Swaps in a minibinder against a dehydratase

The target is 3-hydroxyacyl-[acyl-carrier-protein] dehydratase from Flavobacteriaceae.

Target sequence: MLTDFYQTERYQLHEGVLNATVKLNPQHDIFKGHFPNNPVMPGVCMLQIFKELSEQGLNKKLFIKECSNVKFMALINPETHSVLDIVIGISETEEGFKIKASATFDTITALKVSALLREQL

Starting binder: DFNGIIISIPSPKGLIVAYYEEDDDYVYVYAYPDEDALKRGSEDNLVRLKVKREEVKSRADVIRQMPFLMHLLILQLQ

Here is the predicted structure of the unmutated complex.
């Protein structure tokens, strides 16, 4: 639950593929602590965004049960690249919802991850 | 050998217990809400992190994953 951290500007879920555009709040306190005078998007916050977008599309409360294949390919500075394009492939399985997610700015893919999300009751 | 390492980590929600194991393909890092959950020997872990074996060269690599797992848990338990 990332209060005032980002806003969703475009959102579409179609045939298990979620496409969203989010705008980060570069003034958020998380960026003041991570890192002073050098704001960098924390990887765990990106995972939380992927989860929250999936929750919205599935209309379910979800929990990240497993994280794998995490690839950090570029740093995201919210002062220079605050708008992220997000793609999440969602598959329902017996174990829960498997996602493959990526975040991109200016055609540069910054993060890729695979995760297992389970419904939280 | 990284199997069976137990590390207790303070958090805003209490003491989280991390447990490590591996197979031929992956190294797994689990977080549990407490030692009782770990001792029950079930799939009651809060979250699992899966890292390819080839990317882990030492216990230090595993230990570097603990803060990430911890922060992910803290965000989800809020």
């Amino acid at each position: 639950m990332l209060t005032d951290f980002y806003q969703t500007e475009r959102y579409q879920l179609h045939e298990g593929v979620l496409n969203a555009t989010v705008k980060l709040n570069p003034q958020h306190d998380i960026f003041k602590g991570h890192f002073p005078n050098n704001p960098v998007m924390p990887g765990v916050c990106m995972l939380q965004i992927f989860k929250e977008l999936s929750e919205q599309g599935l209309n379910k409360k979800l929990f990240i049960k497993e994280c794998s294949n995490v690839k950090f390919m570029a740093l995201i500075n919210p002062e220079t690249h605050s708008v992220l394009d997000i793609v999440i492939g969602i598959s329902e399985t017996e174990e829960g919802f498997k996602i493959k997610a990526s975040a991109t700015f200016d055609t540069i893919t910054a993060l890729k991850v695979s995760a297992l999300l389970r419904e939280q009751l | 050998d990284f199997n069976g390492i137990i590390i207790s980590i303070p958090s805003p929600k209490g003491l989280i217990v991390a447990y490590y194991e591996e197979d031929d393909d992956y190294v797994y890092v689990y977080a549990y809400p407490d030692e009782d959950a770990l001792k029950r020997g079930s799939e009651d872990n809060l979250v699992r992190l899966k890292v390819k074996r080839e990317e882990v060269k030492s216990r230090a690599d595993v230990i570097r994953q603990m803060p990430f797992l911890m922060h992910l848990l803290i965000l989800q338990l809020q």

Every structure and effect on binding here is a prediction model's judgment rather than a measurement.

Problem 1. Is the starting binder's N45->A + Q76->V variant a gain or a loss for binding, in your view?

Solution. A large predicted loss. In the starting binder, loop residue N45 hydrogen-bonds through its backbone to target K65. Q76, in the binder's second helix, rests against target F63 and I64 and hydrogen-bonds to the I64 backbone. Valine's side chain cannot make that bond, a plausible cause, but the swaps come together and the variant cannot be placed reliably.

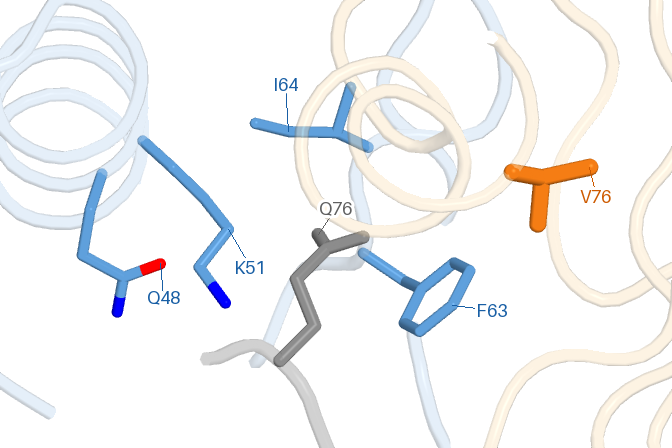
Q76->V near target Q48, K51, F63 and I64, with the old side chain gray, the new one orange and target residues blue. Only one of the repeated predictions is pictured each time, with dashes for its possible hydrogen bonds; the text counts only contacts that most of the models share.

Problem 2. What is the net effect on binding of giving the starting design V47->E?

Solution. A large net loss is predicted. Binder V47, on the fourth strand, lies against target K65. Glutamate might seem a good partner for lysine, yet no dependable complex emerges. Valine's nonpolar surface and preference for strands probably matter more than charge pairing.

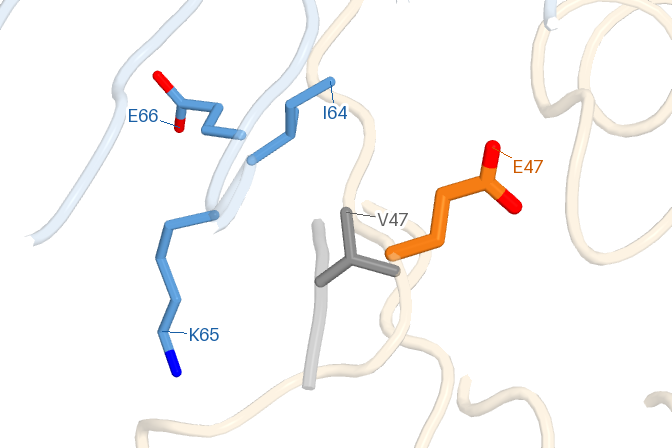
V47->E beside target I64, K65 and E66.

Problem 3. Does V47->D + L77->S disrupt the binder's association with the target?

Solution. Yes, severely, in the prediction. Binder L77, in the second helix, has no consistent target contact, so suspicion falls on losing valine's contact with target K65. Aspartate suits strands poorly and echoes the previous round's acidic swap, though the binding mode is uncertain and serine may contribute.

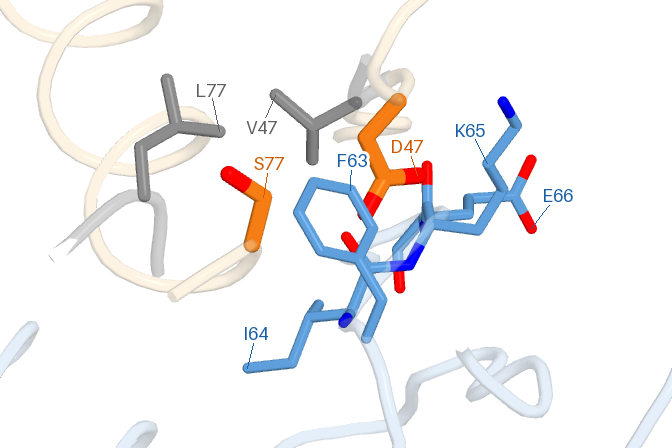
V47->D + L77->S with target F63, I64, K65 and E66.

Problem 4. True or false: Q76->Y would cost the binder some of its binding.

Solution. True, much of the predicted binding is lost. This round isolates binder position 76, and leaves no trustworthy placement. Tyrosine's bulky ring probably cannot reproduce glutamine's fit against target F63 and I64 while also bonding to the I64 backbone.

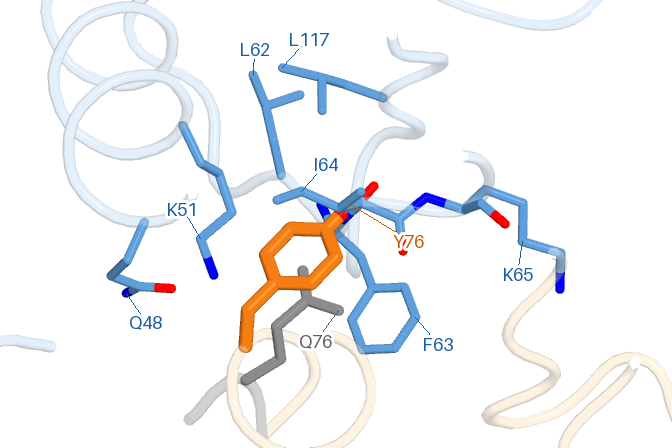
Q76->Y among target Q48, K51, F63 and I64.

Problem 5. Would you call P33->D + D44->P a gain or a loss for binding?

Solution. A loss, and a large one as computed. Neither binder loop residue has a steady hold on the target beforehand, and the variant's position is unresolved, so contacts offer no explanation. Removing or adding proline could alter a loop's shape.

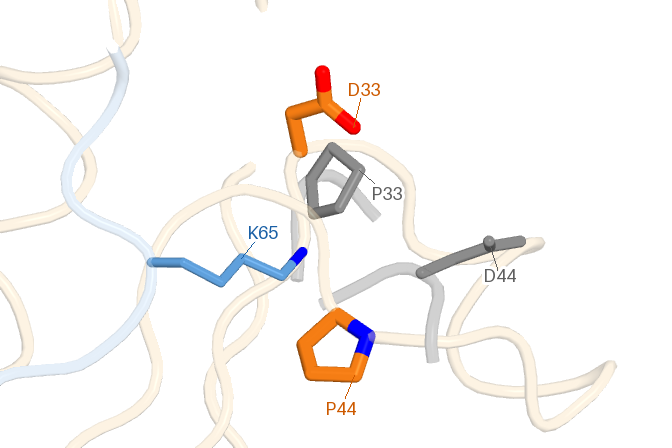
P33->D + D44->P with target K65.

Problem 6. On balance, what does L46->R + L49->M + Q76->R do to binding?

Solution. It brings a predicted net loss. Originally, binder loop residue L46 only grazes target F63, I64 and K65, strand residue L49 sits against target C67, and Q76 bonds to the target backbone. Longer side chains could disturb these fits, but without a reliable structure or separate swaps, blame stays unassigned.

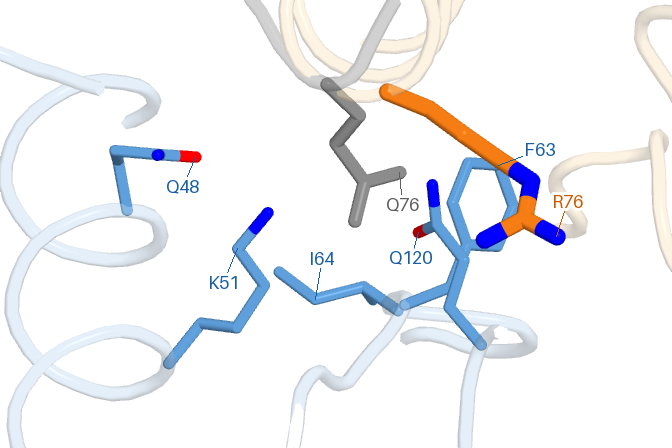
Q76->R near target Q48, K51, F63 and I64.

Problem 7. Does E43->R + Q76->L interfere with association?

Solution. Yes, modelled association is badly disrupted. Binder E43, in a loop, only brushes target K65, and arginine could bring like charges together there. Leucine at binder position 76 cannot supply glutamine's hydrogen bond to target I64. Either could matter, and the new contacts are too uncertain to read.

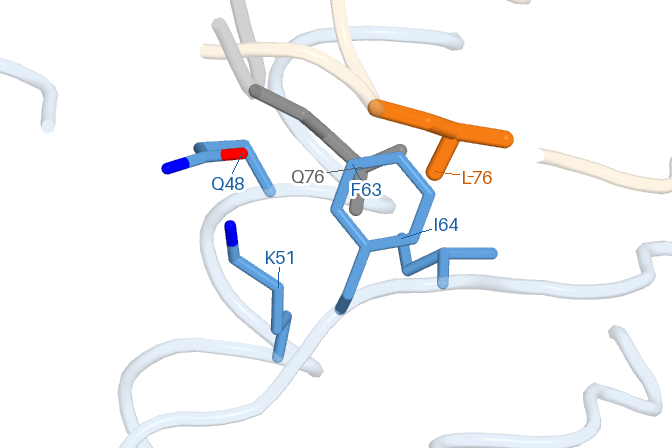
Q76->L near target Q48, K51, F63 and I64.

Problem 8. True or false: E43->S + D44->P would cost the binder some binding.

Solution. False; predicted binding rises greatly, and this becomes the best design so far. Where the old residues scarcely engaged the target, binder S43 and P44 both hydrogen-bond through their backbones to target K65. The backbone of binder L46 joins them, while binder N45 gives up its bond. Binder N45 and L73 now meet target F63, although binder R48 loses its packing against target E66. A small residue beside a rigid proline may help the loop settle around the lysine, but this round cannot divide the credit.

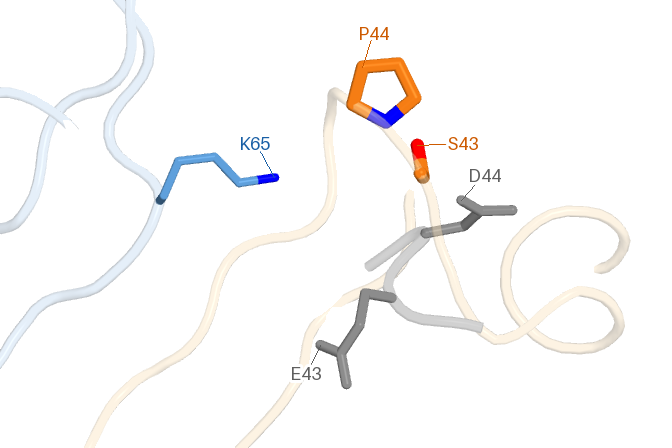
E43->S + D44->P beside target K65.

Problem 9. With S43 and P44 carried forward in the binder, is L72->F a gain or a loss?

Solution. A large computed loss. Binder L72, in the second helix, nestles against target V44, L47 and I64. Phenylalanine is also hydrophobic, yet gives no convincing complex, suggesting that this patch has little room for a rigid ring.

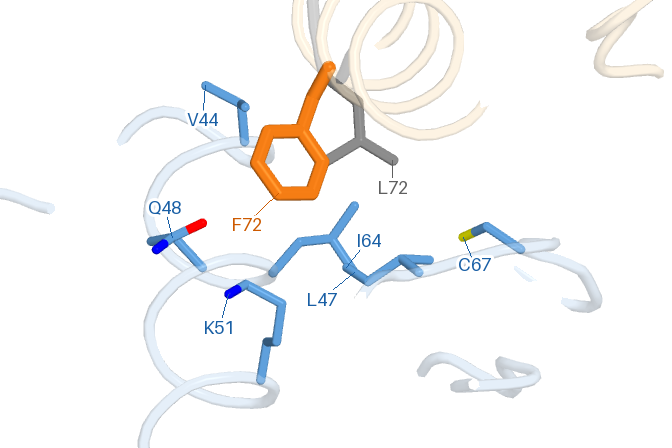
L72->F amid target V44, L47, Q48 and I64.

Problem 10. What is the net effect of making L46->Q in the best design so far?

Solution. A net gain in predicted binding, and the swap is kept. Binder position 46 retains its backbone bond to target K65. Nearby, binder V47 gains contact with target I64 and binder R48 again lies against target E66, while binder L75 parts from target C45. Glutamine adds no contact itself, so the benefit may come indirectly, through how the neighboring strand sits.

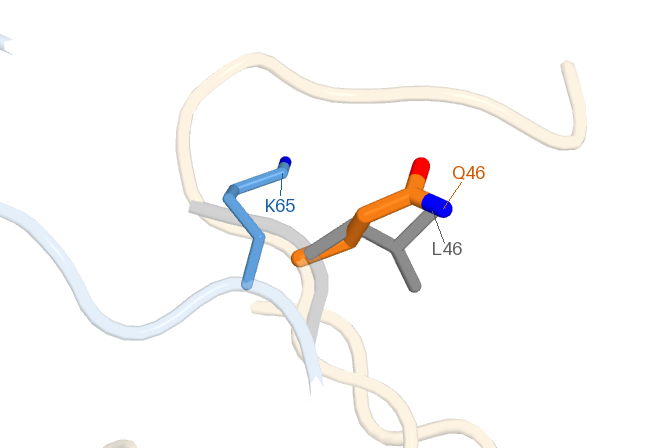
L46->Q beside target K65.

Problem 11. Does R48->M + Q76->M disrupt the updated binder's association with the target?

Solution. Yes, a severe disruption is predicted. Binder R48 pairs its strand backbone with target K65 and C67 and forms a salt bridge with target E66. Binder Q76 here hydrogen-bonds to target K51 as well as the I64 backbone. Methionine offers length without those polar side-chain interactions, which may be why no reliable arrangement is found.

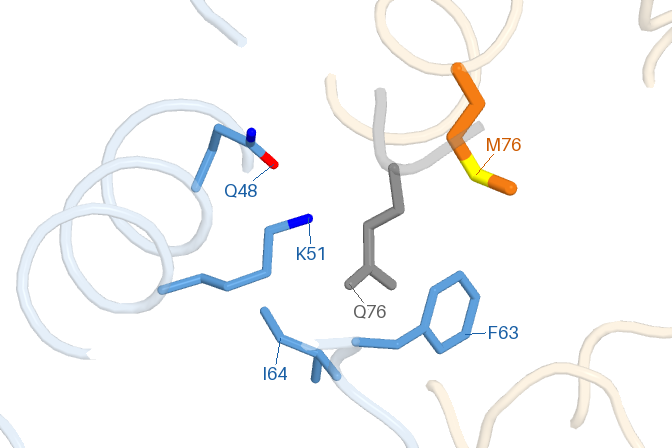
Q76->M near target Q48, K51, F63 and I64.

Problem 12. True or false: R48->E + K50->L would weaken binding.

Solution. True, and the expected loss is large. Glutamate at binder position 48 would replace the salt bridge to target E66 with likely repulsion. Binder K50, on the same strand, pairs with the backbone of target C67 and touches target S68. Leucine could keep that backbone pairing, making charge reversal the likelier culprit, though the variant's geometry is unsettled.

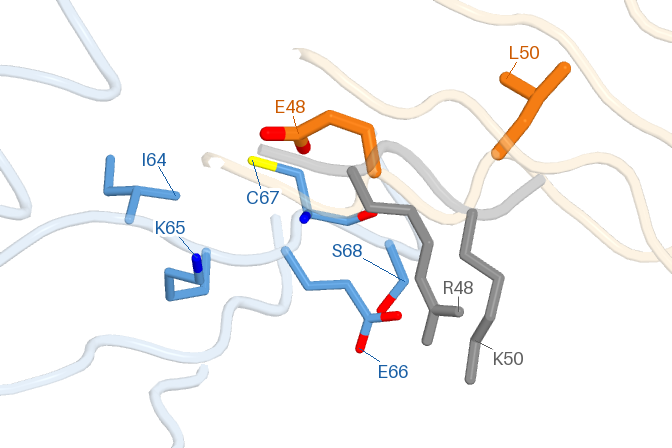
R48->E + K50->L along target K65, E66, C67 and S68.

Problem 13. In your view, is V27->A + Q46->M + P67->I a gain or a loss for binding?

Solution. A predicted gain, and all three swaps enter the best design so far. Binder M46 keeps the backbone bond to target K65. Binder positions 27, in the third strand, and 67, in the second helix, make no lasting target contact before or after. Binder L75 regains target C45, while binder N45 and K50 stop leaning on target F63 and S68, respectively. These shifts do not clearly explain the gain; replacing proline might steady the helix, but no swap is tested alone.

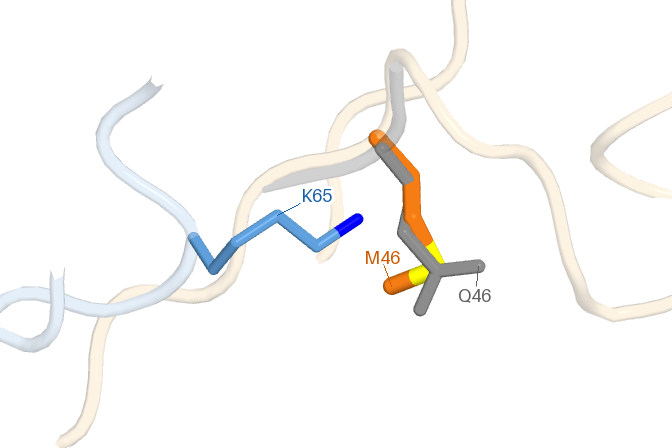
Q46->M beside target K65.

Problem 14. What is the net effect when that design receives N45->D + M46->S + F68->L?

Solution. A net loss in modelled binding. Binder F68, in the second helix, spans target G43, V44, L47 and F72, whereas leucine reaches only F72. Binder position 45 remains peripheral, and S46 adds a hydrogen bond to target K65 beside its backbone one. Packing also lapses between binder R48 and target E66, and binder L75 and target C45. Lost nonpolar coverage plausibly outweighs the added bond.

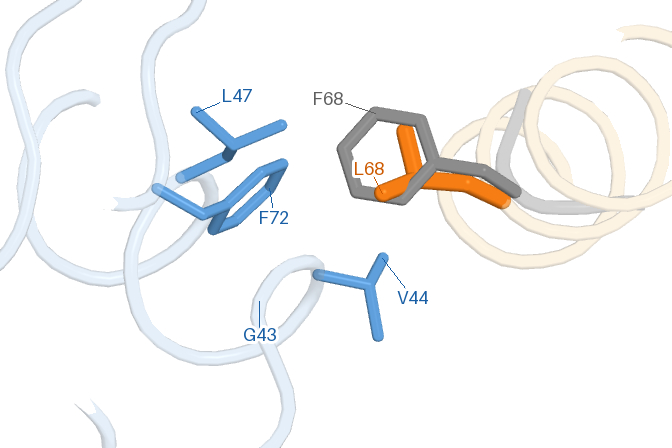
F68->L against target G43, V44, L47 and F72.

Problem 15. Does S43->F + L75->W disrupt association?

Solution. Yes, greatly, by the prediction. Binder L75, in the second helix, touches target V44 and C45, and tryptophan extends that reach to target L2 and I30. Binder F43 keeps the backbone bond to target K65, but binder P44 loses its own, and binder V47 leaves target I64. The added bulk may shift the loop and strand, so touching more of the target need not help.

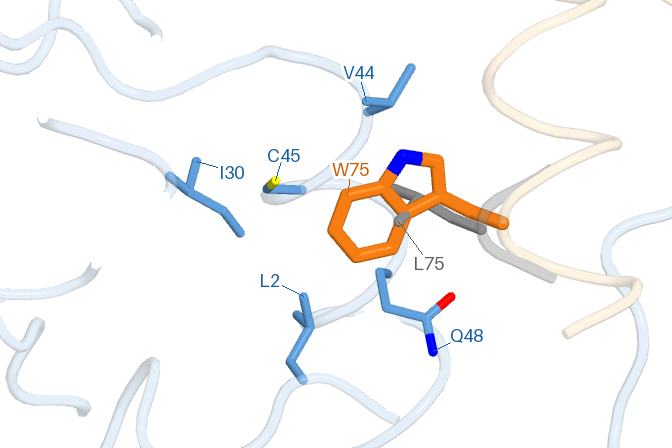
L75->W among target L2, I30, V44 and C45.

Problem 16. True or false: L72->R + L75->F would cost the binder some of its hold on the target.

Solution. True, computed binding falls sharply. Binder L72 covers target L47 and I64, while binder L75 covers target V44 and C45. Arginine would put a charge on this nonpolar surface, and phenylalanine might crowd it. Both are inferences, since the variant has no credible placement.

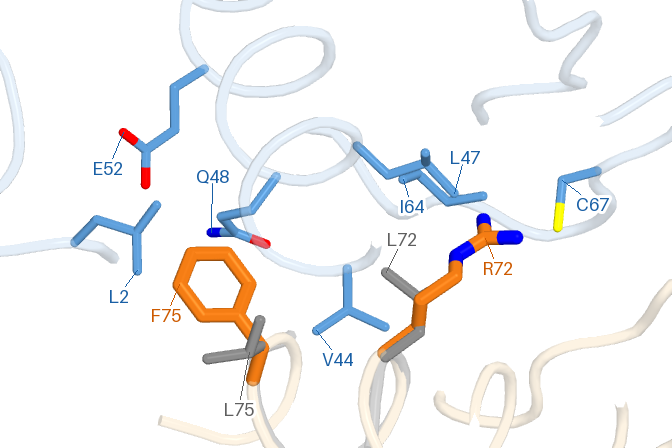
L72->R + L75->F near target V44, L47, Q48 and I64.

Problem 17. Would you judge P44->D a gain or a loss for binding?

Solution. Seemingly neither; the prediction is about a wash, and proline stays. Binder P44 bonds through its backbone to target K65, while aspartate has no regular target contact. That bond appears dispensable here, hinting that E43->S mattered more in round 8, although the binder has since changed elsewhere.

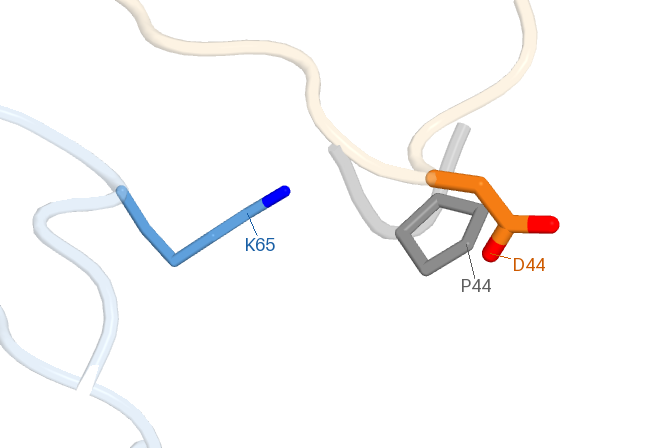
P44->D beside target K65.

Problem 18. What is the net effect of Q76->R alone on the best design so far?

Solution. A large net loss is predicted. Arginine still touches target F63 but loses glutamine's packing and hydrogen bond with target I64. Binder L72 picks up target V44, yet binder P44, L73 and L75 lose their contacts with target K65, F63 and C45, respectively. Glutamine's compact, neutral amide seems to fit where a longer, charged group does not.

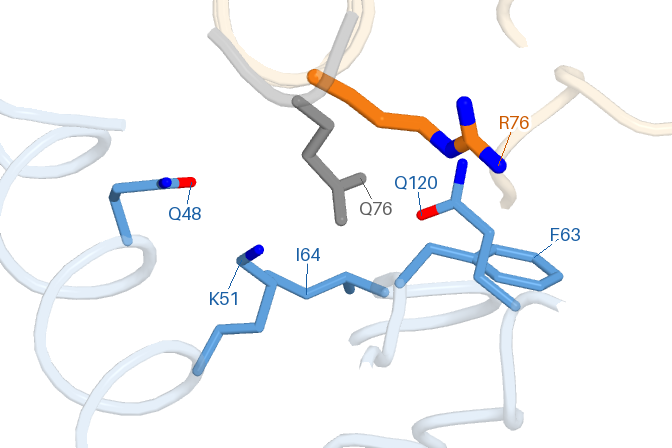
Q76->R among target Q48, K51, F63 and I64.

The best design overall comes from round 13 and is predicted to bind far better than the start. It carries V27->A + E43->S + D44->P + L46->M + P67->I.

Final binder: DFNGIIISIPSPKGLIVAYYEEDDDYAYVYAYPDEDALKRGSSPNMVRLKVKREEVKSRADVIRQMIFLMHLLILQLQ

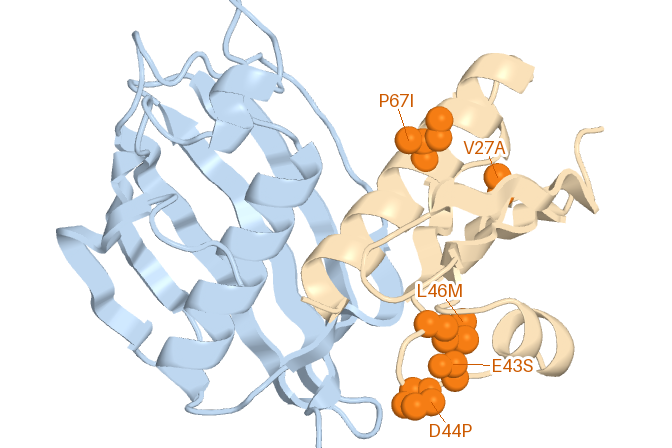
The whole final complex, with the target pale blue, the binder pale orange and side chains that differ from the start as orange spheres.

The predictions favor a binder strand, residues 47 to 50, that pairs with the backbone of target K65 and C67, with nonpolar valine at 47 and arginine at 48 facing target E66. The preceding binder loop offers its backbone to target K65. There, the favored designs have small serine at 43 and glutamine or methionine at 46, while 44 accepts proline or aspartate.

On the binder's helix, they favor aromatic F68 and leucines at 72 and 75 over the nonpolar surface around target V44, L47 and I64, supported by binder H71 and L73. Glutamine at 76 supplies a hydrogen bond to the target I64 backbone, and every variant replacing it fares worse. The predictions also argue against an acid at binder position 47 and a ring at 72. On the weaker evidence of combined swaps, they discourage removing the positive charge at 48, shrinking 68, charging 72, or adding bulk at 43 and 75.